The starting design was a nanobody of 123 residues, modelled against the large ribosomal subunit protein uL23 from Eubacteriales. It sat across a short strand of the target and the neighbouring helices and loops, using all three complementarity-determining regions (CDRs) and part of its framework.

Target sequence: MKAAQDIILKPIITEKSMDFLPLGKYTFKVAKDANKLEIAKAVEELFDVQVEKVHTMNCRGRVKRVGRYVGKTADWKKAIVTVSKDPKPGKDGKKRKSTIEFFDGMY

Starting nanobody: EVQLVESGGGVVQPGGSLRLSCAASGFTISDHYMYWYRQAAGIERELIASIYSDGDTYYVDSVKGRFTISRDNSENTMYLQMNSLRAEDTGLYYCTAMVLRRGGDRSRYKRYWGQGTLVTVSS

Backbone model:
């Protein structure tokens, strides 16, 4: 069983992913072997949010030149996570967040 | 104790340059997502630039080409090199980080802010 921080690897910050933020959609690079349920649980744990939907995509690695060598970076998995704007209270009865703080101020 | 301390602000003329520093303690910047935000009078804080642990950077359009975010992992310090400064760049500049913390029986990211360093661009 992977820890939540080993499932959610990094935020993906591009013009396209930032267009999703007002829609409550947040884009991450995730562990290649993670399924949608694992991703949702990891996001809820790490960011204290309620996840409504996870969409995943398999992405090709990039061709990379290092000195005389030409190689390809590993294929990777991307997830777009839709977060509830009106979350239910958490297990401790406290209000959960309606946004993911990694992306605050990036509109 | 997580702390972020900005320095390097000051008064400069339009077209001038400044280098801001953000010294971090209580966590290792090489493992974390780090940001620069600014706040002009009467305006909400806005993102300027970010750097991730793998070296990926992002800049908002208004500073792209003029500002460069970087870090020195051996000094646990992030920098913002600001060139070709304009009057509209005047404001309070904050560094901030999302730091992974254990909260009860789970891990969570928590955002930490510095106190800010003032940049004034005036003729």
């Amino acid at each position: 069983m992977k820890a939540a921080q080993d499932i959610i690897l990094k935020p993906i910050i591009t013009e396209k992913s930032m267009d999703f933020l007002p829609l409550g959609k947040y884009t991450f690079k995730v562990a290649k072997d993670a399924n949608k349920l694992e991703i949702a649980k990891a996001v809820e744990e790490l960011f204290d949010v309620q996840v409504e939907k996870v969409h995943t995509m398999n992405c090709r690695g990039r061709v990379k030149r290092v000195g005389r060598y030409v190689g390809k970076t590993a294929d990777w998995k991307k997830a777009i996570v839709t977060v509830s704007k009106d979350p239910k209270p958490g297990k401790d009865g406290k209000k959960r967040k309606s946004t993911i703080e990694f992306f605050d101020g990036m509109y | 104790e997580v702390q972020l301390v900005e320095s390097g602000g000051g008064v400069v003329q339009p077209g001038g340059s400044l280098r801001l520093s953000c010294a971090a303690s209580g966590f290792t910047i090489s493992d974390h997502y780090m940001y620069w935000y600014r706040q002009a009078a009467g305006i909400e804080r806005e993102l300027i630039a970010s750097i991730y642990s793998d070296g990926d950077t992002y800049y908002v359009d208004s500073v792209k080409g003029r500002f460069t975010i970087s870090r020195d992992n051996s000094e646990n310090t992030m920098y913002l090199q600001m060139n070709s400064l304009r009057a509209e760049d005047t404001g309070l500049y904050y560094c901030t980080a999302m730091v992974l913390r254990r909260g009860g029986d789970r891990s969570r990211y928590k955002r930490y802010w510095g106190q800010g360093t003032l940049v004034t661009v005036s003729s």

CDR2 met the strand, where nanobody Asp54 and Asp56 formed salt bridges with target Lys10. The CDR1 tyrosines lay against target Pro11, Ile13, Phe102 and Met106, while CDR3 ran along the target from Glu45 to Asp48. All structures and binding outcomes described here were computed, and none was measured in an experiment. Each candidate carried substitutions in the nanobody and was compared with the current lead, initially the starting design.

In our computational screen, glutamate in place of Tyr58 together with leucine in place of Tyr109 was predicted to weaken binding greatly. Tyr58 had rested on target Ile13 and Met18, and Tyr109 on target Leu46, Phe47 and Phe102. The candidate could not be placed reliably. A charge beside one nonpolar patch and a smaller side chain on the other could each have contributed.

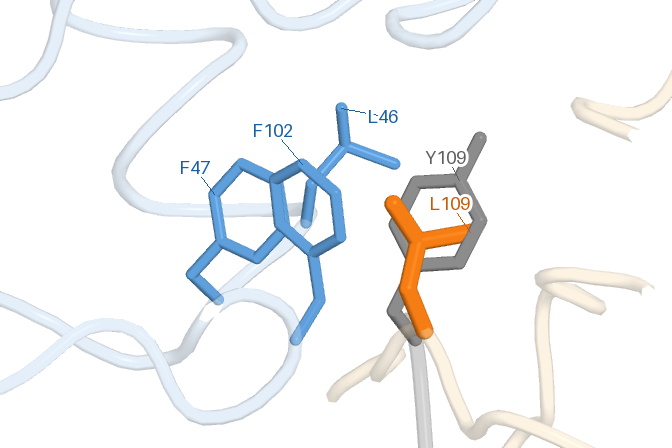
Leucine in place of Tyr109, with the old side chain gray, the new one orange, and target Leu46, Phe47 and Phe102 blue. In every panel, a dashed line is a polar contact in that particular model; the description keeps to bonds found in a majority of the models.

From what the model said, serine in place of Asp56 with lysine in place of Leu100 likely diminished binding severely. Asp56 had paired with target Lys10, and Leu100 had leaned on target Gln5. No dependable complex emerged. Serine cannot form a salt bridge, and lysine put a charge where a nonpolar group had fitted, but the two effects could not be separated.

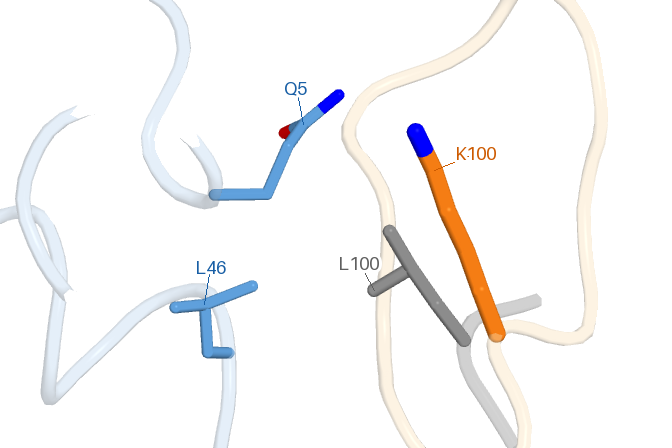
Lysine in place of Leu100, laid onto the earlier pose, with target Gln5 and Leu46.

The candidate with glycine in place of Tyr33 and lysine in place of Asp54 was expected to bind far worse. The ring that had covered target Pro11, Ile13 and Phe102 was gone, and an acidic partner of target Lys10 had become positive. Lost packing and charge repulsion were both plausible causes, although the model settled on no clear arrangement.

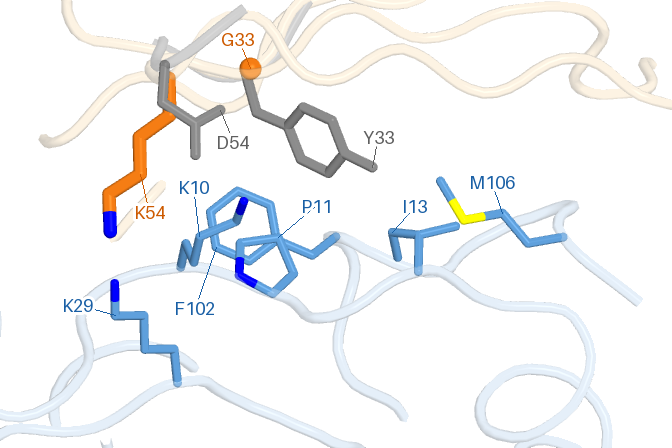
Glycine in place of Tyr33 and lysine in place of Asp54, laid onto the earlier pose, with target Lys10, Pro11, Ile13 and Phe102.

With tryptophan in place of Tyr33 and lysine in place of Tyr109, predicted binding held about steady, and the current lead stayed. Trp33 hydrogen-bonded to the backbone of target Leu9 and spread over Leu9, Lys10, Pro11 and Phe47. Lys109 kept the main-chain hydrogen bond to target Leu46 but packed only against Phe47, and nanobody Tyr35 lost its bond to target Phe102. Gains around the larger ring may have offset these losses.

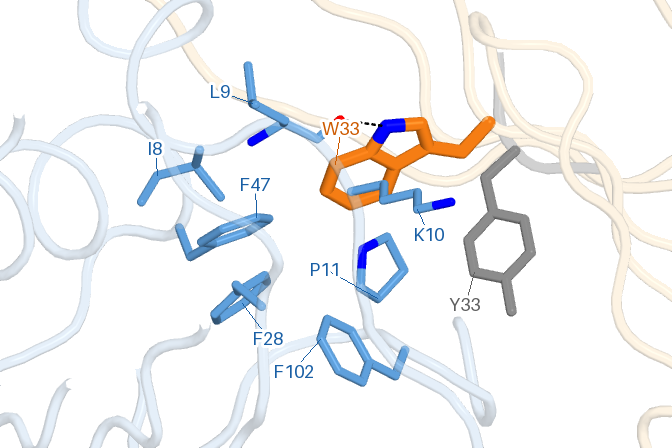
Tryptophan in place of Tyr33, with target Leu9, Lys10, Pro11, Phe47 and Phe102.

In the screen, asparagine in place of Met98 with tryptophan in place of Tyr109 was predicted to weaken binding sharply. Both original residues had touched target Phe102, and Met98 had also reached target Glu101. The new geometry was too uncertain to interpret. A short polar amide may have covered that surface poorly, or the bulky indole may have crowded it.

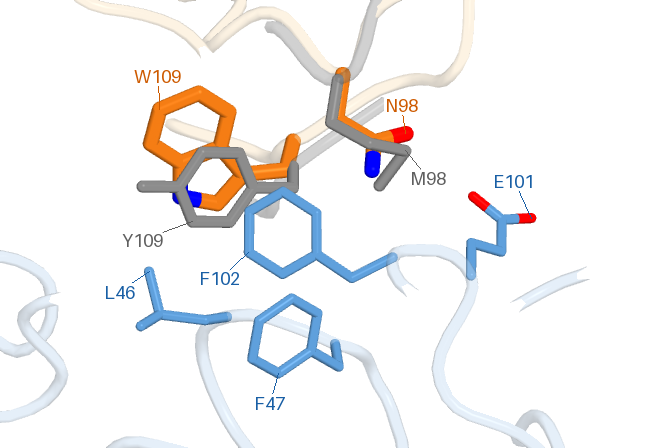
Asparagine in place of Met98 and tryptophan in place of Tyr109, laid onto the earlier pose, with target Leu46, Phe47, Glu101 and Phe102.

According to the model, serine in place of Asp105 likely enhanced binding, and this candidate became the current lead. The CDR3 aspartate had made no steady contact, whereas serine grazed target Glu45. Nanobody Asp56 also gained packing against target Lys10. Such small changes explained little, but removing a negative charge near an acidic stretch of the target may have eased repulsion.

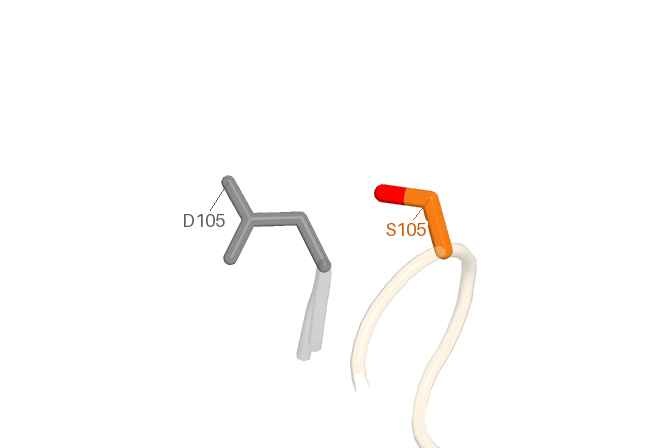
Serine in place of Asp105, with the old nanobody laid onto the new pose and no target residue near enough to draw.

The candidate with glutamine in place of Tyr58 and valine in place of Tyr109 was computed to bind much worse. It gave no trustworthy pose. One ring had been removed from target Ile13 and Met18, and another from target Leu46, Phe47 and Phe102. A polar amide and a short branched side chain presumably could not together cover those hydrophobic surfaces.

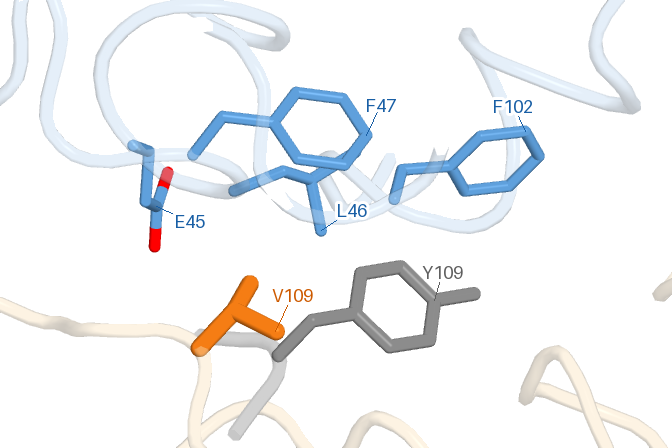
Valine in place of Tyr109, with target Glu45, Leu46, Phe47 and Phe102.

With isoleucine in place of Tyr52 and serine in place of Leu100, modelled binding weakened greatly. Tyr52 had lain on target Lys10 and Pro11 and hydrogen-bonded to the Leu9 backbone, which an isoleucine side chain cannot do. Serine offered target Gln5 less surface than leucine had. Either loss might explain why no convincing complex formed in the model.

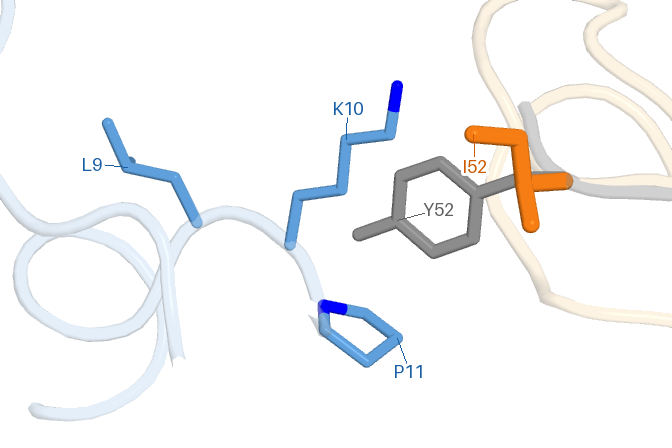
Isoleucine in place of Tyr52, laid onto the earlier pose, with target Leu9, Lys10 and Pro11.

In our screen, phenylalanine in place of Tyr58 with glutamine in place of Arg108 was predicted to weaken binding severely. Arg108 had formed a salt bridge with target Asp48 and a hydrogen bond to the Glu45 backbone. Since phenylalanine preserved the ring, the lost charge was the more obvious suspect. However, the candidate's placement was unresolved, and the missing hydroxyl could also have mattered.

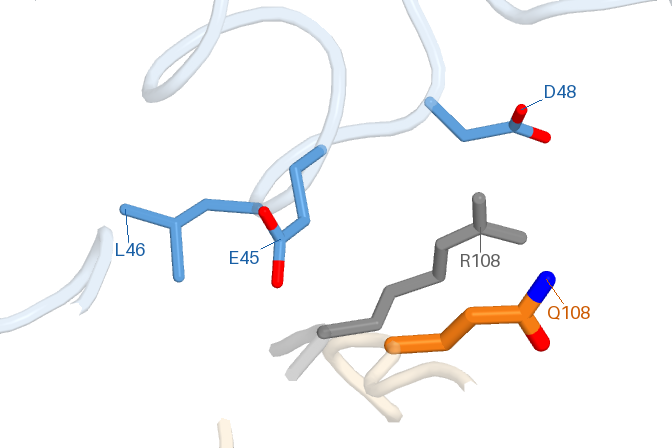
Glutamine in place of Arg108, laid onto the earlier pose, with target Glu45, Leu46 and Asp48.

By the model's account, arginine in place of Tyr35 with glutamate in place of Arg108 likely diminished binding a great deal. Tyr35 had bonded to the backbone of target Phe102 and rested on Met106, a nonpolar neighbour ill suited to arginine. Glu108 would have faced a like charge in target Asp48. Without a reliable structure, both explanations remained inferences.

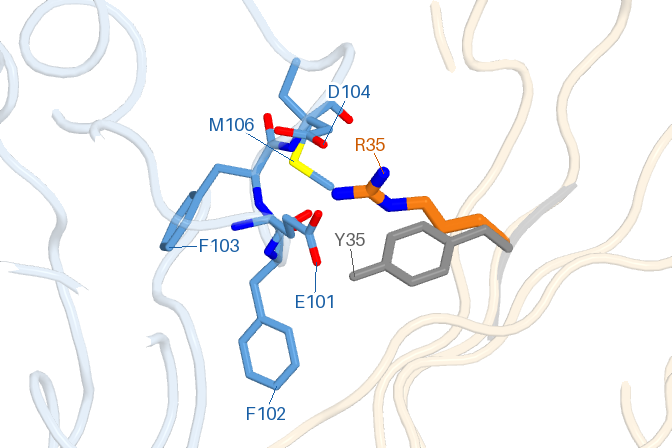
Arginine in place of Tyr35, laid onto the earlier pose, with target Glu101, Phe102, Asp104 and Met106.

The candidate with threonine in place of Ser50 was expected to bind worse. Serine had only brushed target Met106, and threonine brushed both Met106 and Ile13. Nanobody Tyr37 gained contact with target Gly105, while nanobody Asp56 lost its packing against target Lys10. The added methyl group may have nudged CDR2 out of its preferred fit.

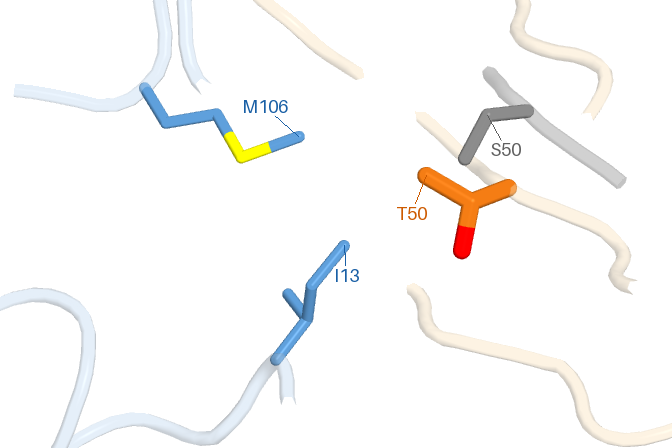
Threonine in place of Ser50, with target Ile13 and Met106.

With tyrosine in place of Ser50, predicted binding weakened. The new side chain lay against target Ile13 and hydrogen-bonded to its backbone, but its CDR2 neighbours gave up contacts: Tyr58 left target Ile13, Tyr52 lost its bond to target Leu9, and Asp56 no longer packed against target Lys10. Together with the threonine result, this suggested that position 50 had little room to spare.

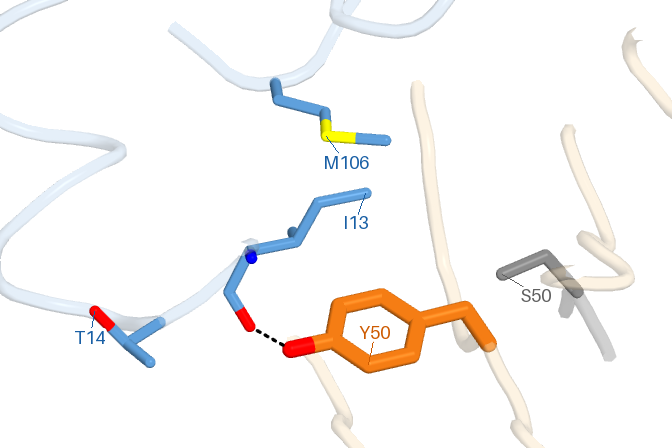
Tyrosine in place of Ser50, with target Ile13, Thr14 and Met106.

In the screen, tyrosine in place of Arg102 with glutamine in place of Arg111 was predicted to weaken binding. Nanobody position 102 skimmed target Gln5 before and after, whereas Gln111 lacked the arginine's hydrogen bond to the backbone of target Glu101. Nanobody Arg108 also lost its bond to target Glu45, and nanobody Tyr109 its contact with target Phe102. A looser, less positive CDR3 apparently outweighed new packing by nanobody Tyr35 and Tyr37.

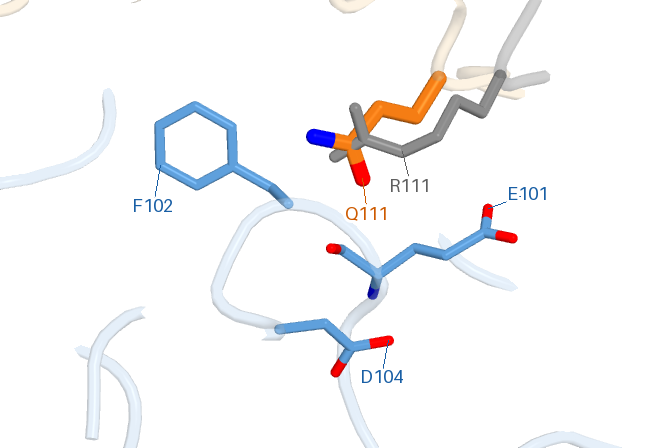
Glutamine in place of Arg111, with target Glu101, Phe102 and Asp104.

From what the model said, proline in place of Tyr52 with glutamine in place of Arg102 likely diminished binding. Proline kept none of the tyrosine's steady contacts with target Leu9, Lys10 and Pro11, and nanobody Asp56 lost its salt bridge to target Lys10. The glancing contact from position 102 to target Gln5 persisted, so disruption of CDR2 seemed the likelier cause.

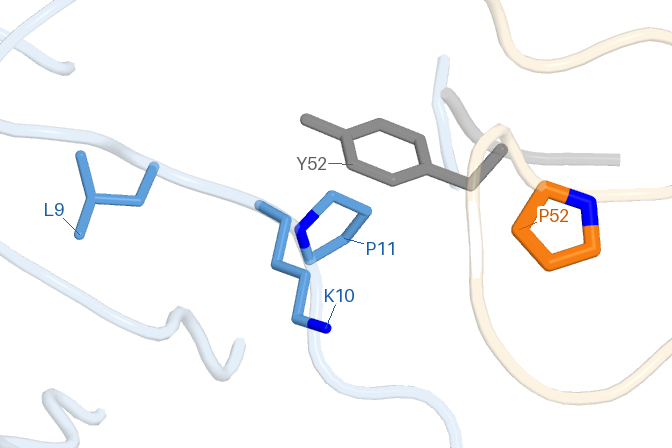
Proline in place of Tyr52, with target Leu9, Lys10 and Pro11.

The candidate with tryptophan in place of Tyr33 and lysine in place of Arg106 was computed to bind better and became the current lead. Lysine lay against target Glu45, as arginine had. Where Tyr33 had touched target Pro11 and Phe102, tryptophan covered Leu9, Lys10, Pro11 and Phe47 and bonded to the Leu9 backbone. Nanobody Tyr52 lost its own bond there, and the bond to target Phe102 passed from nanobody Tyr35 to Tyr37. The broader ring may have helped, but neither substitution was tested alone.

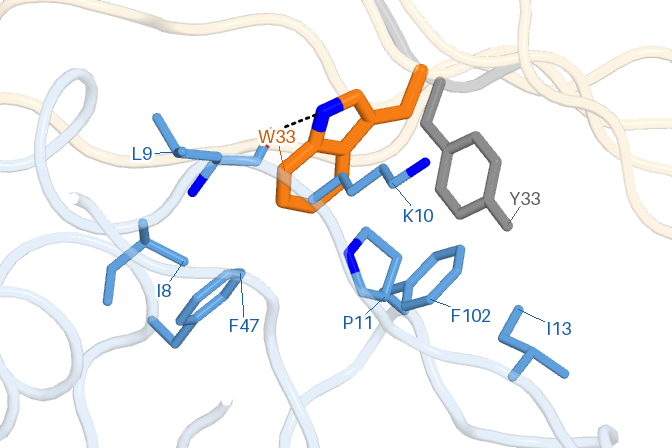
Tryptophan in place of Tyr33, with target Leu9, Lys10, Pro11, Ile13, Phe47 and Phe102.

With glutamate in place of His32 and tyrosine in place of Trp33, predicted binding improved greatly, and both were carried into the current lead. The pose shifted, Tyr33 returned to target Pro11 and Phe102, and nanobody Tyr35 and Tyr52 recovered their bonds to the target backbone. Neither histidine nor glutamate at position 32 made steady contact. Because the recovered bonds had also been present in earlier leads, the contacts did not explain so large a gain.

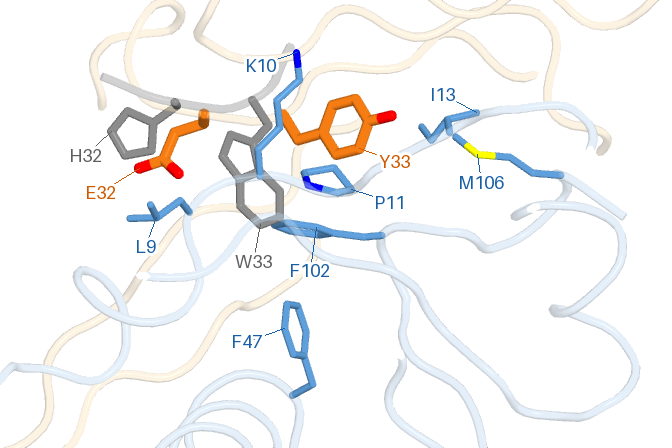
Glutamate in place of His32 and tyrosine in place of Trp33, with target Leu9, Lys10, Pro11, Phe47 and Phe102.

In our computational screen, phenylalanine in place of Tyr35 with serine in place of Asp56 was predicted to weaken binding greatly. Phe35 lay against target Phe102 and Met106 but had no hydroxyl to bond to the Phe102 backbone. Ser56 reduced the salt bridge with target Lys10 to a hydrogen bond, and nanobody Asp54 lost its packing there. New contacts from nanobody Tyr33 and Tyr37 apparently could not compensate.

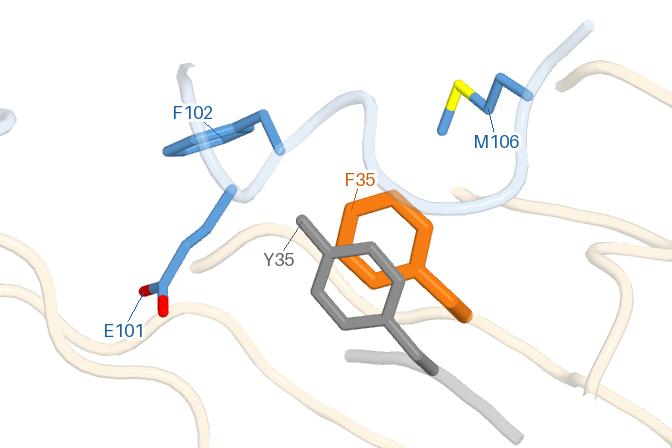
Phenylalanine in place of Tyr35, with target Glu101, Phe102 and Met106.

The best design of the series carried glutamate in place of His32, serine in place of Asp105 and lysine in place of Arg106. It was predicted to bind far better than the start, and its interface was modelled with confidence.

Final nanobody: EVQLVESGGGVVQPGGSLRLSCAASGFTISDEYMYWYRQAAGIERELIASIYSDGDTYYVDSVKGRFTISRDNSENTMYLQMNSLRAEDTGLYYCTAMVLRRGGSKSRYKRYWGQGTLVTVSS

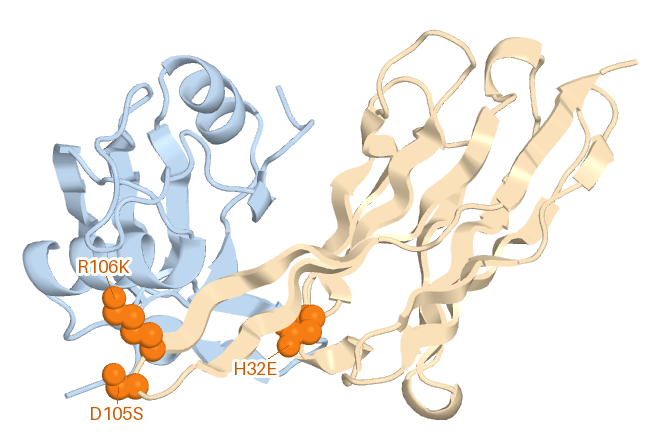
The whole final complex, with the target pale blue, the nanobody pale orange and the side chains that differ from the start as orange spheres.

The predictions favored a binder that covered the target's nonpolar patches with rings and also hydrogen-bonded to its backbone. On the nanobody, this meant Tyr33 over target Pro11 and Phe102, Tyr58 over target Ile13 and Met18, and Tyr35, Tyr37 and Tyr52 bonded to the main chain of target Phe102, Asp104 and Leu9, respectively. In CDR3, Met98 and Leu100 supplied nonpolar packing, and Tyr109 covered target Leu46, Phe47 and Phe102, although lysine was tolerated there alongside nanobody Trp33.

The favored charges complemented the target's: aspartates at nanobody positions 54 and 56 for target Lys10, arginine at 108 for target Asp48, and neutral serine at 105 near target Glu45. Arginine at 111 reached the target backbone, while Glu32 and Lys106 belonged to the best nanobody without their separate worth being established. The predictions argued against enlarging nanobody Ser50 and, less certainly because those substitutions came in pairs, against reversing or removing the salt-bridging charges, stripping the tyrosines of their rings or bonding hydroxyls, and making positions 58, 98 or 100 more polar.